Editing a nanobody against a LuxR family transcriptional regulator

The target is a LuxR family transcriptional regulator, possibly a single domain of it: MKLAAILAATALFCSAPAFAEKSPLLGSWSVDTASLPVPEEQRPKSVIISFSEAEGGKWHMDVEITLADGTYSHGITTFALDGTLSPASGNPEADLAAARLPAPGVLIVGLSKGGVPGSFRVYAIQPDGDHQIETASYFNPDGTPYTRFNYFIRVK

The starting nanobody, numbered sequentially along its chain, is: QVQLVESGGGLVQTGGSLRLSCAASGRTFSIYSMGWFRQAPGKEREFVSSINSGGSFKFYANSVKGRFTISRDNAKNTVYLQMNSLKAEDTAVYYCAASHRFDMYIPLDDEYNYWGQGTQVTVSS

Structure prediction before any mutation:
């Protein structure tokens, strides 16, 4: 078989990578507040996480929270997708972030505050395209690991 | 580690006010979410109020909304509970608590790792 056939096959693989299309995580996602593991009186009325594209190949992660008493909070974190440390100046719970998009439907965000390790967050598209799961991983003060997750529903 | 000491409890008439303080020692107060809990004799400890590390998210039990206000001063390593319009049912030992969780848009009562010794609040008619 000639070298020309190999180059044609290589060009086909390069011309349609799944990563060239927009991530299905882009858009707005509402937490299922009824499923939150807290008494109803303590549940937020809404939590909306939105992912959008920013300049330079970065993303915005926009978190809007309406508390049970109607208090509104809005945080924005801007990060690169290559693991570069980024200020999380718009985030009330973190001051540094680092993120990667290892697959179109999977975002990983590491967070810290005041030099203290915070959480790692994984946002993963579910097979139906209309749900995503946020998994948070922490360490307790005694060094034991802790994880939890929340279901999010696409806002149409 | 953080150590927590409550103060400001006492005896007060119905309709009166008290301000509880919780002083924290340790170098990392500003990273903790803080909470107030209370326990009346023969009852389970119950959630009263909480505030996230930055002070932007505040939570209240329905029984205290509109009457109690939580605040914090990170420069003084102190969290406060202003209790107004006090009722007999507010009589309890009040505890300060700290949690190491960062995303406190969900107040998880069973995730508090550090507790003070408590201060007595007694409301009489």
């Amino acid at each position: 078989m000639k070298l020309a056939a190999i180059l044609a096959a290589t060009a086909l693989f390069c011309s349609a990578p799944a990563f060239a299309e927009k991530s299905p995580l882009l858009g707005s996602w509402s937490v299922d507040t009824a499923s939150l593991p807290v008494p109803e009186e303590q549940r937020p009325k809404s939590v909306i996480i939105s992912f959008s594209e920013a300049e330079g190949g970065k993303w915005h992660m926009d978190v809007e929270i309406t508390l049970a008493d109607g208090t509104y909070s809005h945080g924005i974190t801007t990060f690169a997708l290559d693991g570069t440390l980024s200020p999380a100046s718009g985030n009330p719970e973190a001051d540094l972030a680092a993120a990667r998009l290892p697959a179109p439907g999977v975002l990983i965000v590491g967070l810290s505050k005041g030099g203290v390790p915070g959480s790692f967050r994984v946002y993963a598209i579910q097979p139906d395209g209309d749900h995503q799961i946020e998994t948070a991983s922490y360490f307790n003060p005694d060094g034991t690991p802790y994880t939890r997750f929340n279901y999010f529903i696409r806002v149409k | 580690q953080v150590q927590l000491v409550e103060s400001g409890g006492g005896l007060v008439q119905t309709g009166g006010s008290l301000r509880l303080s919780c002083a924290a020692s340790g170098r990392t107060f500003s990273i903790y979410s803080m909470g107030w809990f209370r326990q009346a004799p023969g009852k389970e400890r119950e959630f009263v109020s909480s505030i996230n590390s930055g002070g932007s998210f505040k939570f209240y039990a329905n029984s205290v909304k509109g009457r109690f206000t939580i605040s914090r001063d990170n420069a003084k390593n102190t969290v406060y509970l202003q209790m107004n319009s006090l009722k007999a049912e507010d009589t309890a030992v009040y505890y300060c608590a700290a949690s190491h969780r960062f995303d406190m848009y969900i107040p998880l009562d069973d995730e508090y790792n550090y507790w003070g010794q408590g201060t007595q609040v007694t409301v009489s008619s």

All structures and binding outcomes here are computational predictions, and none has been measured.

What does L108→G + E111→D do? In the nanobody's CDR3 loop, L108 rests on target P37 and V38, and E111 on target Y146.

Result: Predicted affinity is about the same, and the starting design remains the current lead. Neither new residue holds a steady contact, and binder I106 leaves target V38, so this packing seems dispensable here.

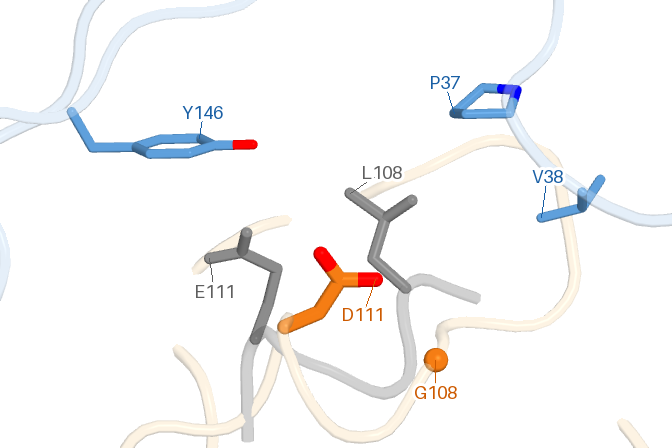
L108→G + E111→D near target P37, V38 and Y146, with old side chains gray, new ones orange and target residues blue. Each close-up shows one of several predicted models, with close polar atoms joined by dashes; a bond that most other predictions lack is treated as absent in the text.

How does S30→N + I31→G + F57→V + E111→A fare? In CDR1, S30 grazes target K113 and I31 touches target V116. F57, in CDR2, lies against target I65 and S73, and E111 against target Y146.

Result: This variant is less likely to bind, by the model, and has no reliable pose. Smaller side chains may give up useful packing, but no single edit can be blamed.

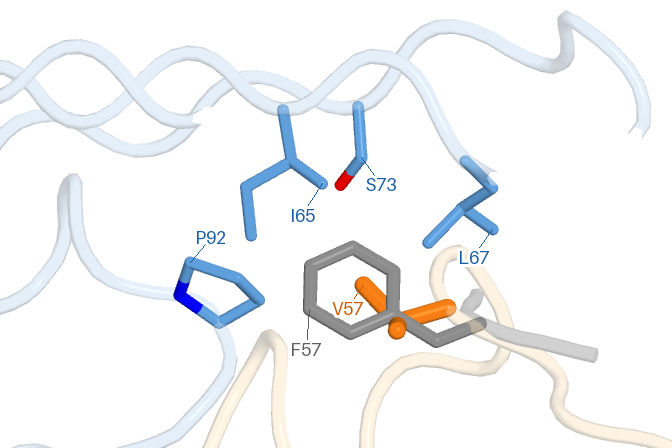
F57→V beside target I65, L67 and S73.

What about F102→P + Y105→P in CDR3? F102 touches target G118, while Y105 meets target V47 and I65 and hydrogen-bonds to target E134.

Result: Predicted affinity is lower, and the nanobody cannot be placed with confidence. The prolines remove aromatic rings and restrict the backbone, which may distort the loop.

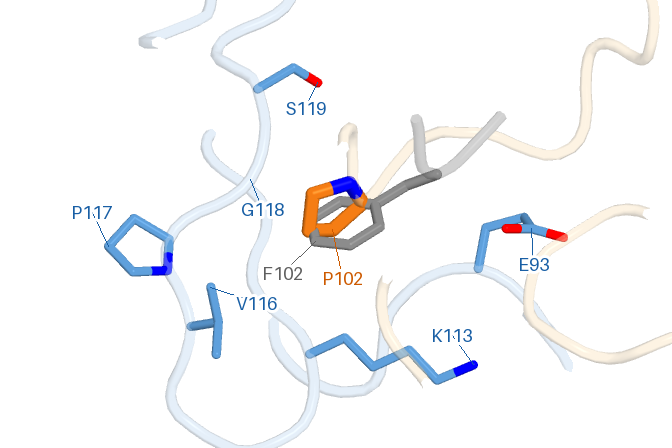
F102→P near target V116, P117 and G118.

What follows from D103→K + Y105→M? D103, in CDR3, forms salt bridges with target R121 and R148, and Y105 contacts target V47, I65 and E134.

Result: The model finds binding less likely and settles on no dependable pose. The target's arginines would plausibly repel a lysine, though losing the tyrosine may also matter.

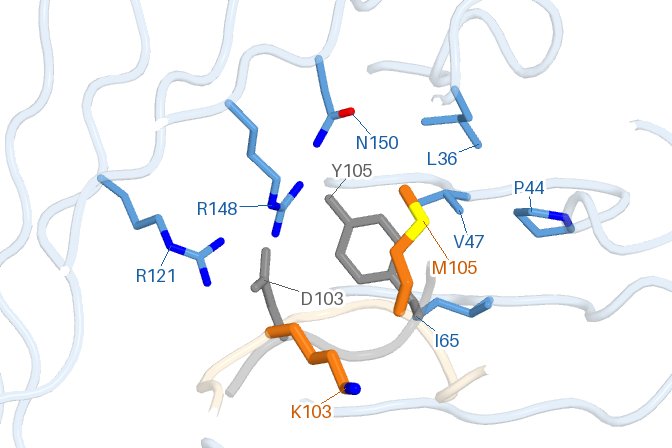
D103→K + Y105→M with target V47, I65, R121 and R148.

How does R101→M + N113→H compare? Both sit in CDR3, where R101 leans on target Y146 and N113 just brushes target P141.

Result: Predicted affinity is higher, and this variant becomes the current lead. M101 packs against target Y138 and H113 against target P141. Binder I31, F59 and Y105 gain contacts with target K113, Q42 and N150, respectively. Better packing, or less positive charge near the target's arginines, could explain the pair's gain.

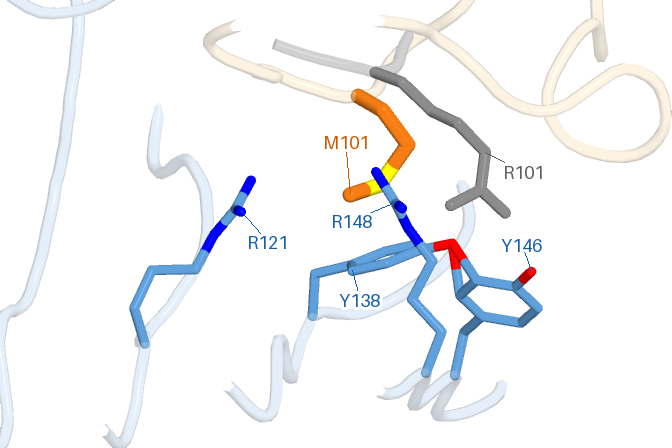
R101→M among target R121, Y138, Y146 and R148.

What happens with S53→P + F59→Q + I106→V + D110→I? In CDR2, S53 hydrogen-bonds to target E93 and K113, and F59 touches target Q42 and L67. In CDR3, I106 meets target Q42, while D110 has no steady partner.

Result: By the model, it is less likely to bind than the current lead. V106 reaches target L36, P37 and V38, and I110 contacts target Y138 and Y146. However, P53 loses the serine's hydrogen bonds and Q59 keeps only target L67, losses that may outweigh the new contacts.

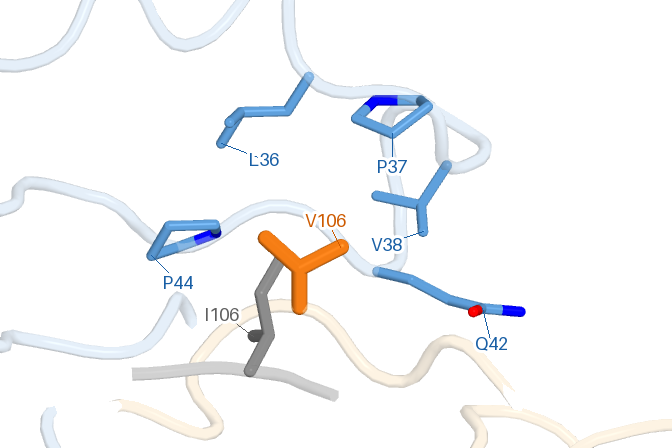
I106→V beside target L36, P37, V38 and Q42.

What does F59→Q + Y105→R change? F59 lies on target Q42 and L67, and Y105 now touches and hydrogen-bonds to target N150.

Result: Predicted affinity drops. Q59 hydrogen-bonds to the backbone of target Q42. R105 forms a salt bridge with target E134 but also sits close to target R121, where repulsion may cancel the benefit.

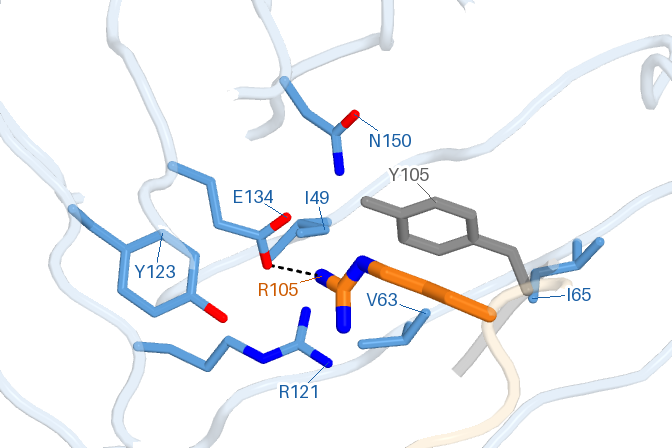
Y105→R with target R121, E134 and N150.

And Y105→W + D110→E? Y105 again starts against target N150, and D110 lacks a lasting contact.

Result: The variant is more likely to bind, by the model, and both edits enter the current lead. W105 packs against target V47 and I65, while E110 only skims target Y146. Binder F102 also gains target V116 and P117. The larger ring probably suits the hydrophobic patch, though neither edit is tested alone.

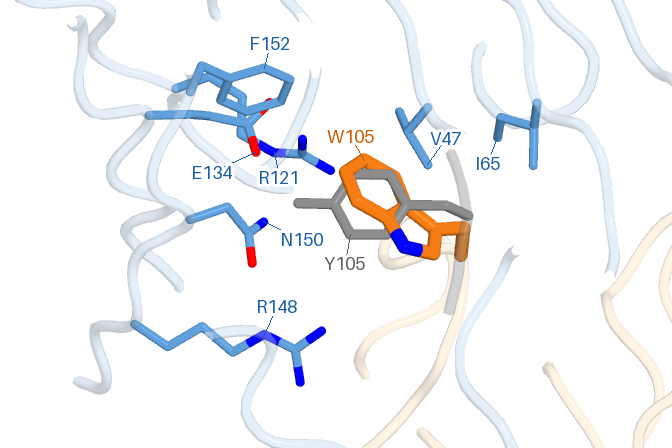
Y105→W near target V47, I65 and N150.

How does F57→Y + F102→L turn out? F57 now covers target I65, L67, T71 and S73, and F102 spans target K113, V116, P117 and G118.

Result: Predicted affinity is lower. Y57 retains only target I65 and S73, and L102 only target G118. Reduced packing at either site could be responsible.

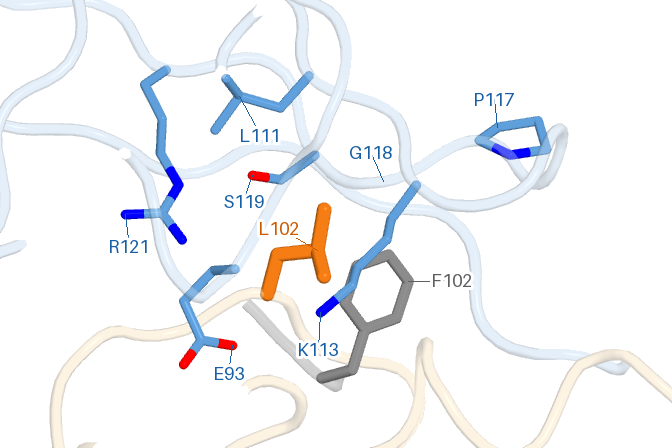
F102→L beside target K113, P117 and G118.

What if the pair is F57→Y + F102→Y? The same phenylalanines are replaced, F57 from around target L67 and F102 from around target P117.

Result: Binding is again less likely in the model. Y57 hydrogen-bonds to target S73 and the backbone of Y102 to target R121, but both rings lose packing partners. The shared F57→Y may be the liability, perhaps because its hydroxyl displaces the ring, but it is never isolated.

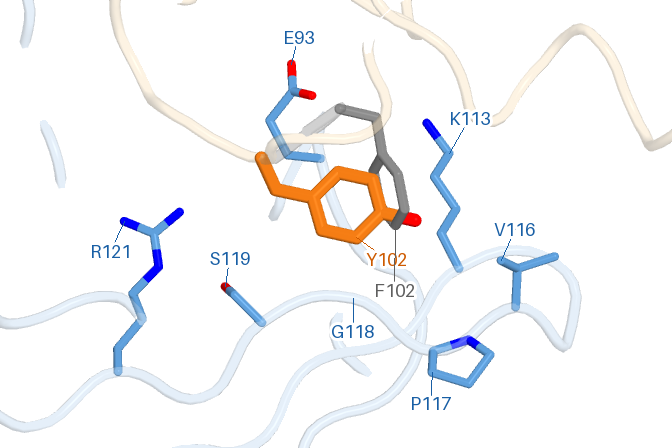
F102→Y with target K113, G118 and R121.

What comes of E111→V + Y114→T in CDR3? E111 now touches and hydrogen-bonds to target Y146 and forms a salt bridge with target R148. Y114 rests on target P141.

Result: Predicted affinity falls. The pose shifts, and V111 contacts target Y138 and Y146 but cannot form a salt bridge, while T114 has no stable contact. Losing the charge, the ring or both is the likely cost.

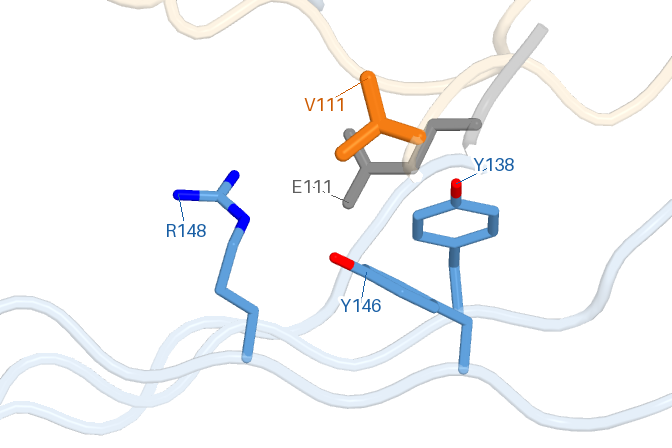
E111→V near target Y138, Y146 and R148.

What is the effect of F59→L + H100→A + F102→G + D109→E? F59 touches target Q42 and L67. In CDR3, H100 meets target P141, F102 lies along target K113 and V116 to G118, and D109 has no regular partner.

Result: Predicted affinity rises, making this the current lead. L59 keeps target L67, A100 and G102 only graze the target, and E109 remains unengaged. The contacts do not explain the gain. Smaller residues may let CDR3 settle more comfortably.

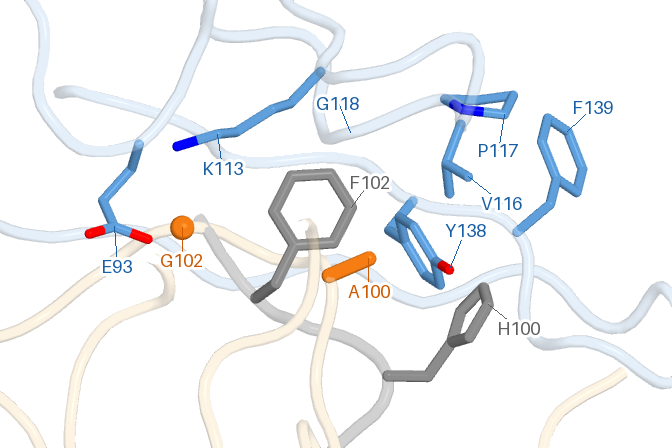
H100→A + F102→G near target E93, V116, P117, G118 and Y138.

Where does M101→R + W105→F + E111→D + H113→N leave the design? M101 touches target Y138 and Y146, and its backbone hydrogen-bonds to target R121. W105 nestles among target L36, P44, V47 and I65. E111 engages target Y146 and R148, and H113 meets target Y138 and P141.

Result: It is far less likely to bind, by the model, and no trustworthy pose emerges. Shrinking several contact residues while restoring a positive charge may undo the fit of CDR3.

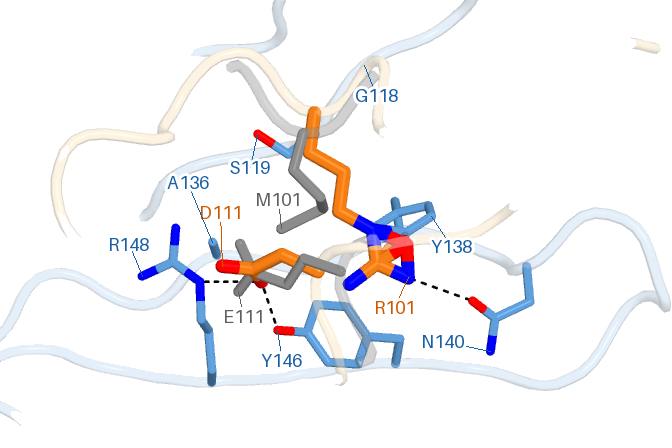
M101→R + E111→D among target Y138, Y146 and R148.

What about K58→D + A100→S + D103→T + P107→L? K58, in CDR2, brushes target L67, and A100 lightly meets target V116 to G118 and Y138. D103 pairs with target R121 and R148, and P107, in CDR3, touches target V38.

Result: Predicted affinity is much lower. In a shifted pose, S100 hydrogen-bonds to target Y138, T103 merely rests against target R121, and L107 takes over target I65 and L67 from binder F57. The lost salt bridges and the displaced ring are both plausible causes.

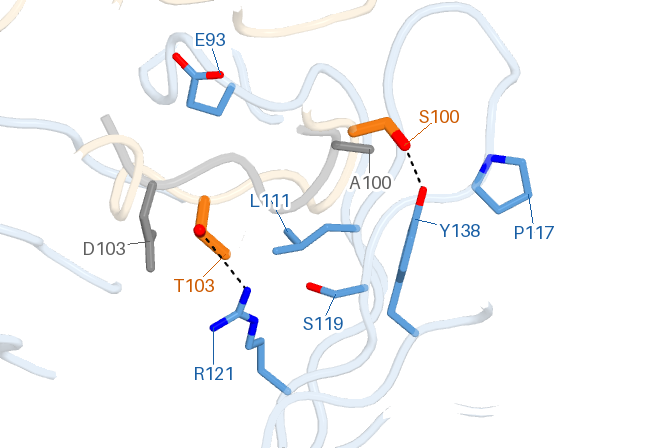
A100→S + D103→T near target R121 and Y138, with the old binder laid onto the new pose.

How does M101→R + W105→F behave by itself? M101 lies against target Y138 and Y146, and W105 against target L36, P44, V47 and I65.

Result: The model rates binding far less likely, so the current lead stands. The pose moves, and R101 keeps those tyrosines and hydrogen-bonds to target N140, but F105 finds no steady contact. Binder E111 also loses its salt bridge to target R148. Phenylalanine may be too small to anchor the loop, although the arginine could contribute.

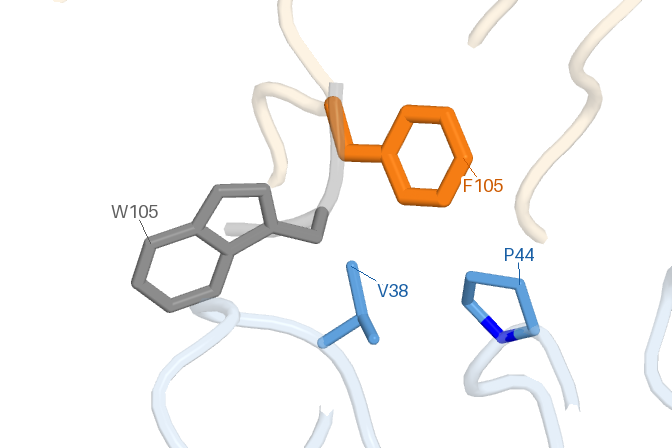
W105→F near target V38 and P44, with the old binder laid onto the new pose.

The best design overall carries R101→M + N113→H, then Y105→W + D110→E, then F59→L + H100→A + F102→G + D109→E. Its interface is confidently modelled, and its predicted affinity is far higher than the starting design's. Its sequence is: QVQLVESGGGLVQTGGSLRLSCAASGRTFSIYSMGWFRQAPGKEREFVSSINSGGSFKLYANSVKGRFTISRDNAKNTVYLQMNSLKAEDTAVYYCAASAMGDMWIPLEEEYHYWGQGTQVTVSS

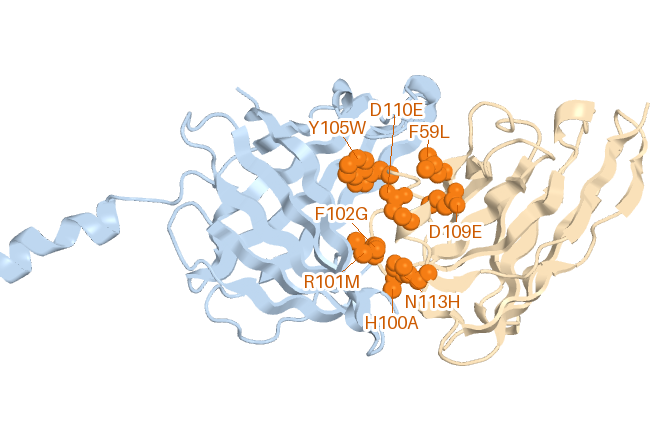
The whole final complex, with the target pale blue, the binder pale orange and side chains that differ from the start as orange spheres.

What does this target want from a binder? The predictions favor a CDR3 that combines hydrophobic packing with well-placed negative charge. Tryptophan at 105 fits among target L36, P44, V47 and I65, while acidic D103 pairs with target R121 and R148, and E111 with the latter. M101, H113 and Y114 cover the surface around target Y138, P141 and Y146. In CDR2, the favored design keeps phenylalanine at 57 against target I65 and L67, and polar N52 and S53 for hydrogen bonds to target E93 and K113. Binder positions 100 and 102 can be small.

The predictions disfavor variants with positive charge at binder 101, 103 or 105, a smaller residue at 105, a replacement for F57, no acid at 103 or 111, or new prolines in the contact loops. Because the edits come in groups, each of these preferences is an inference.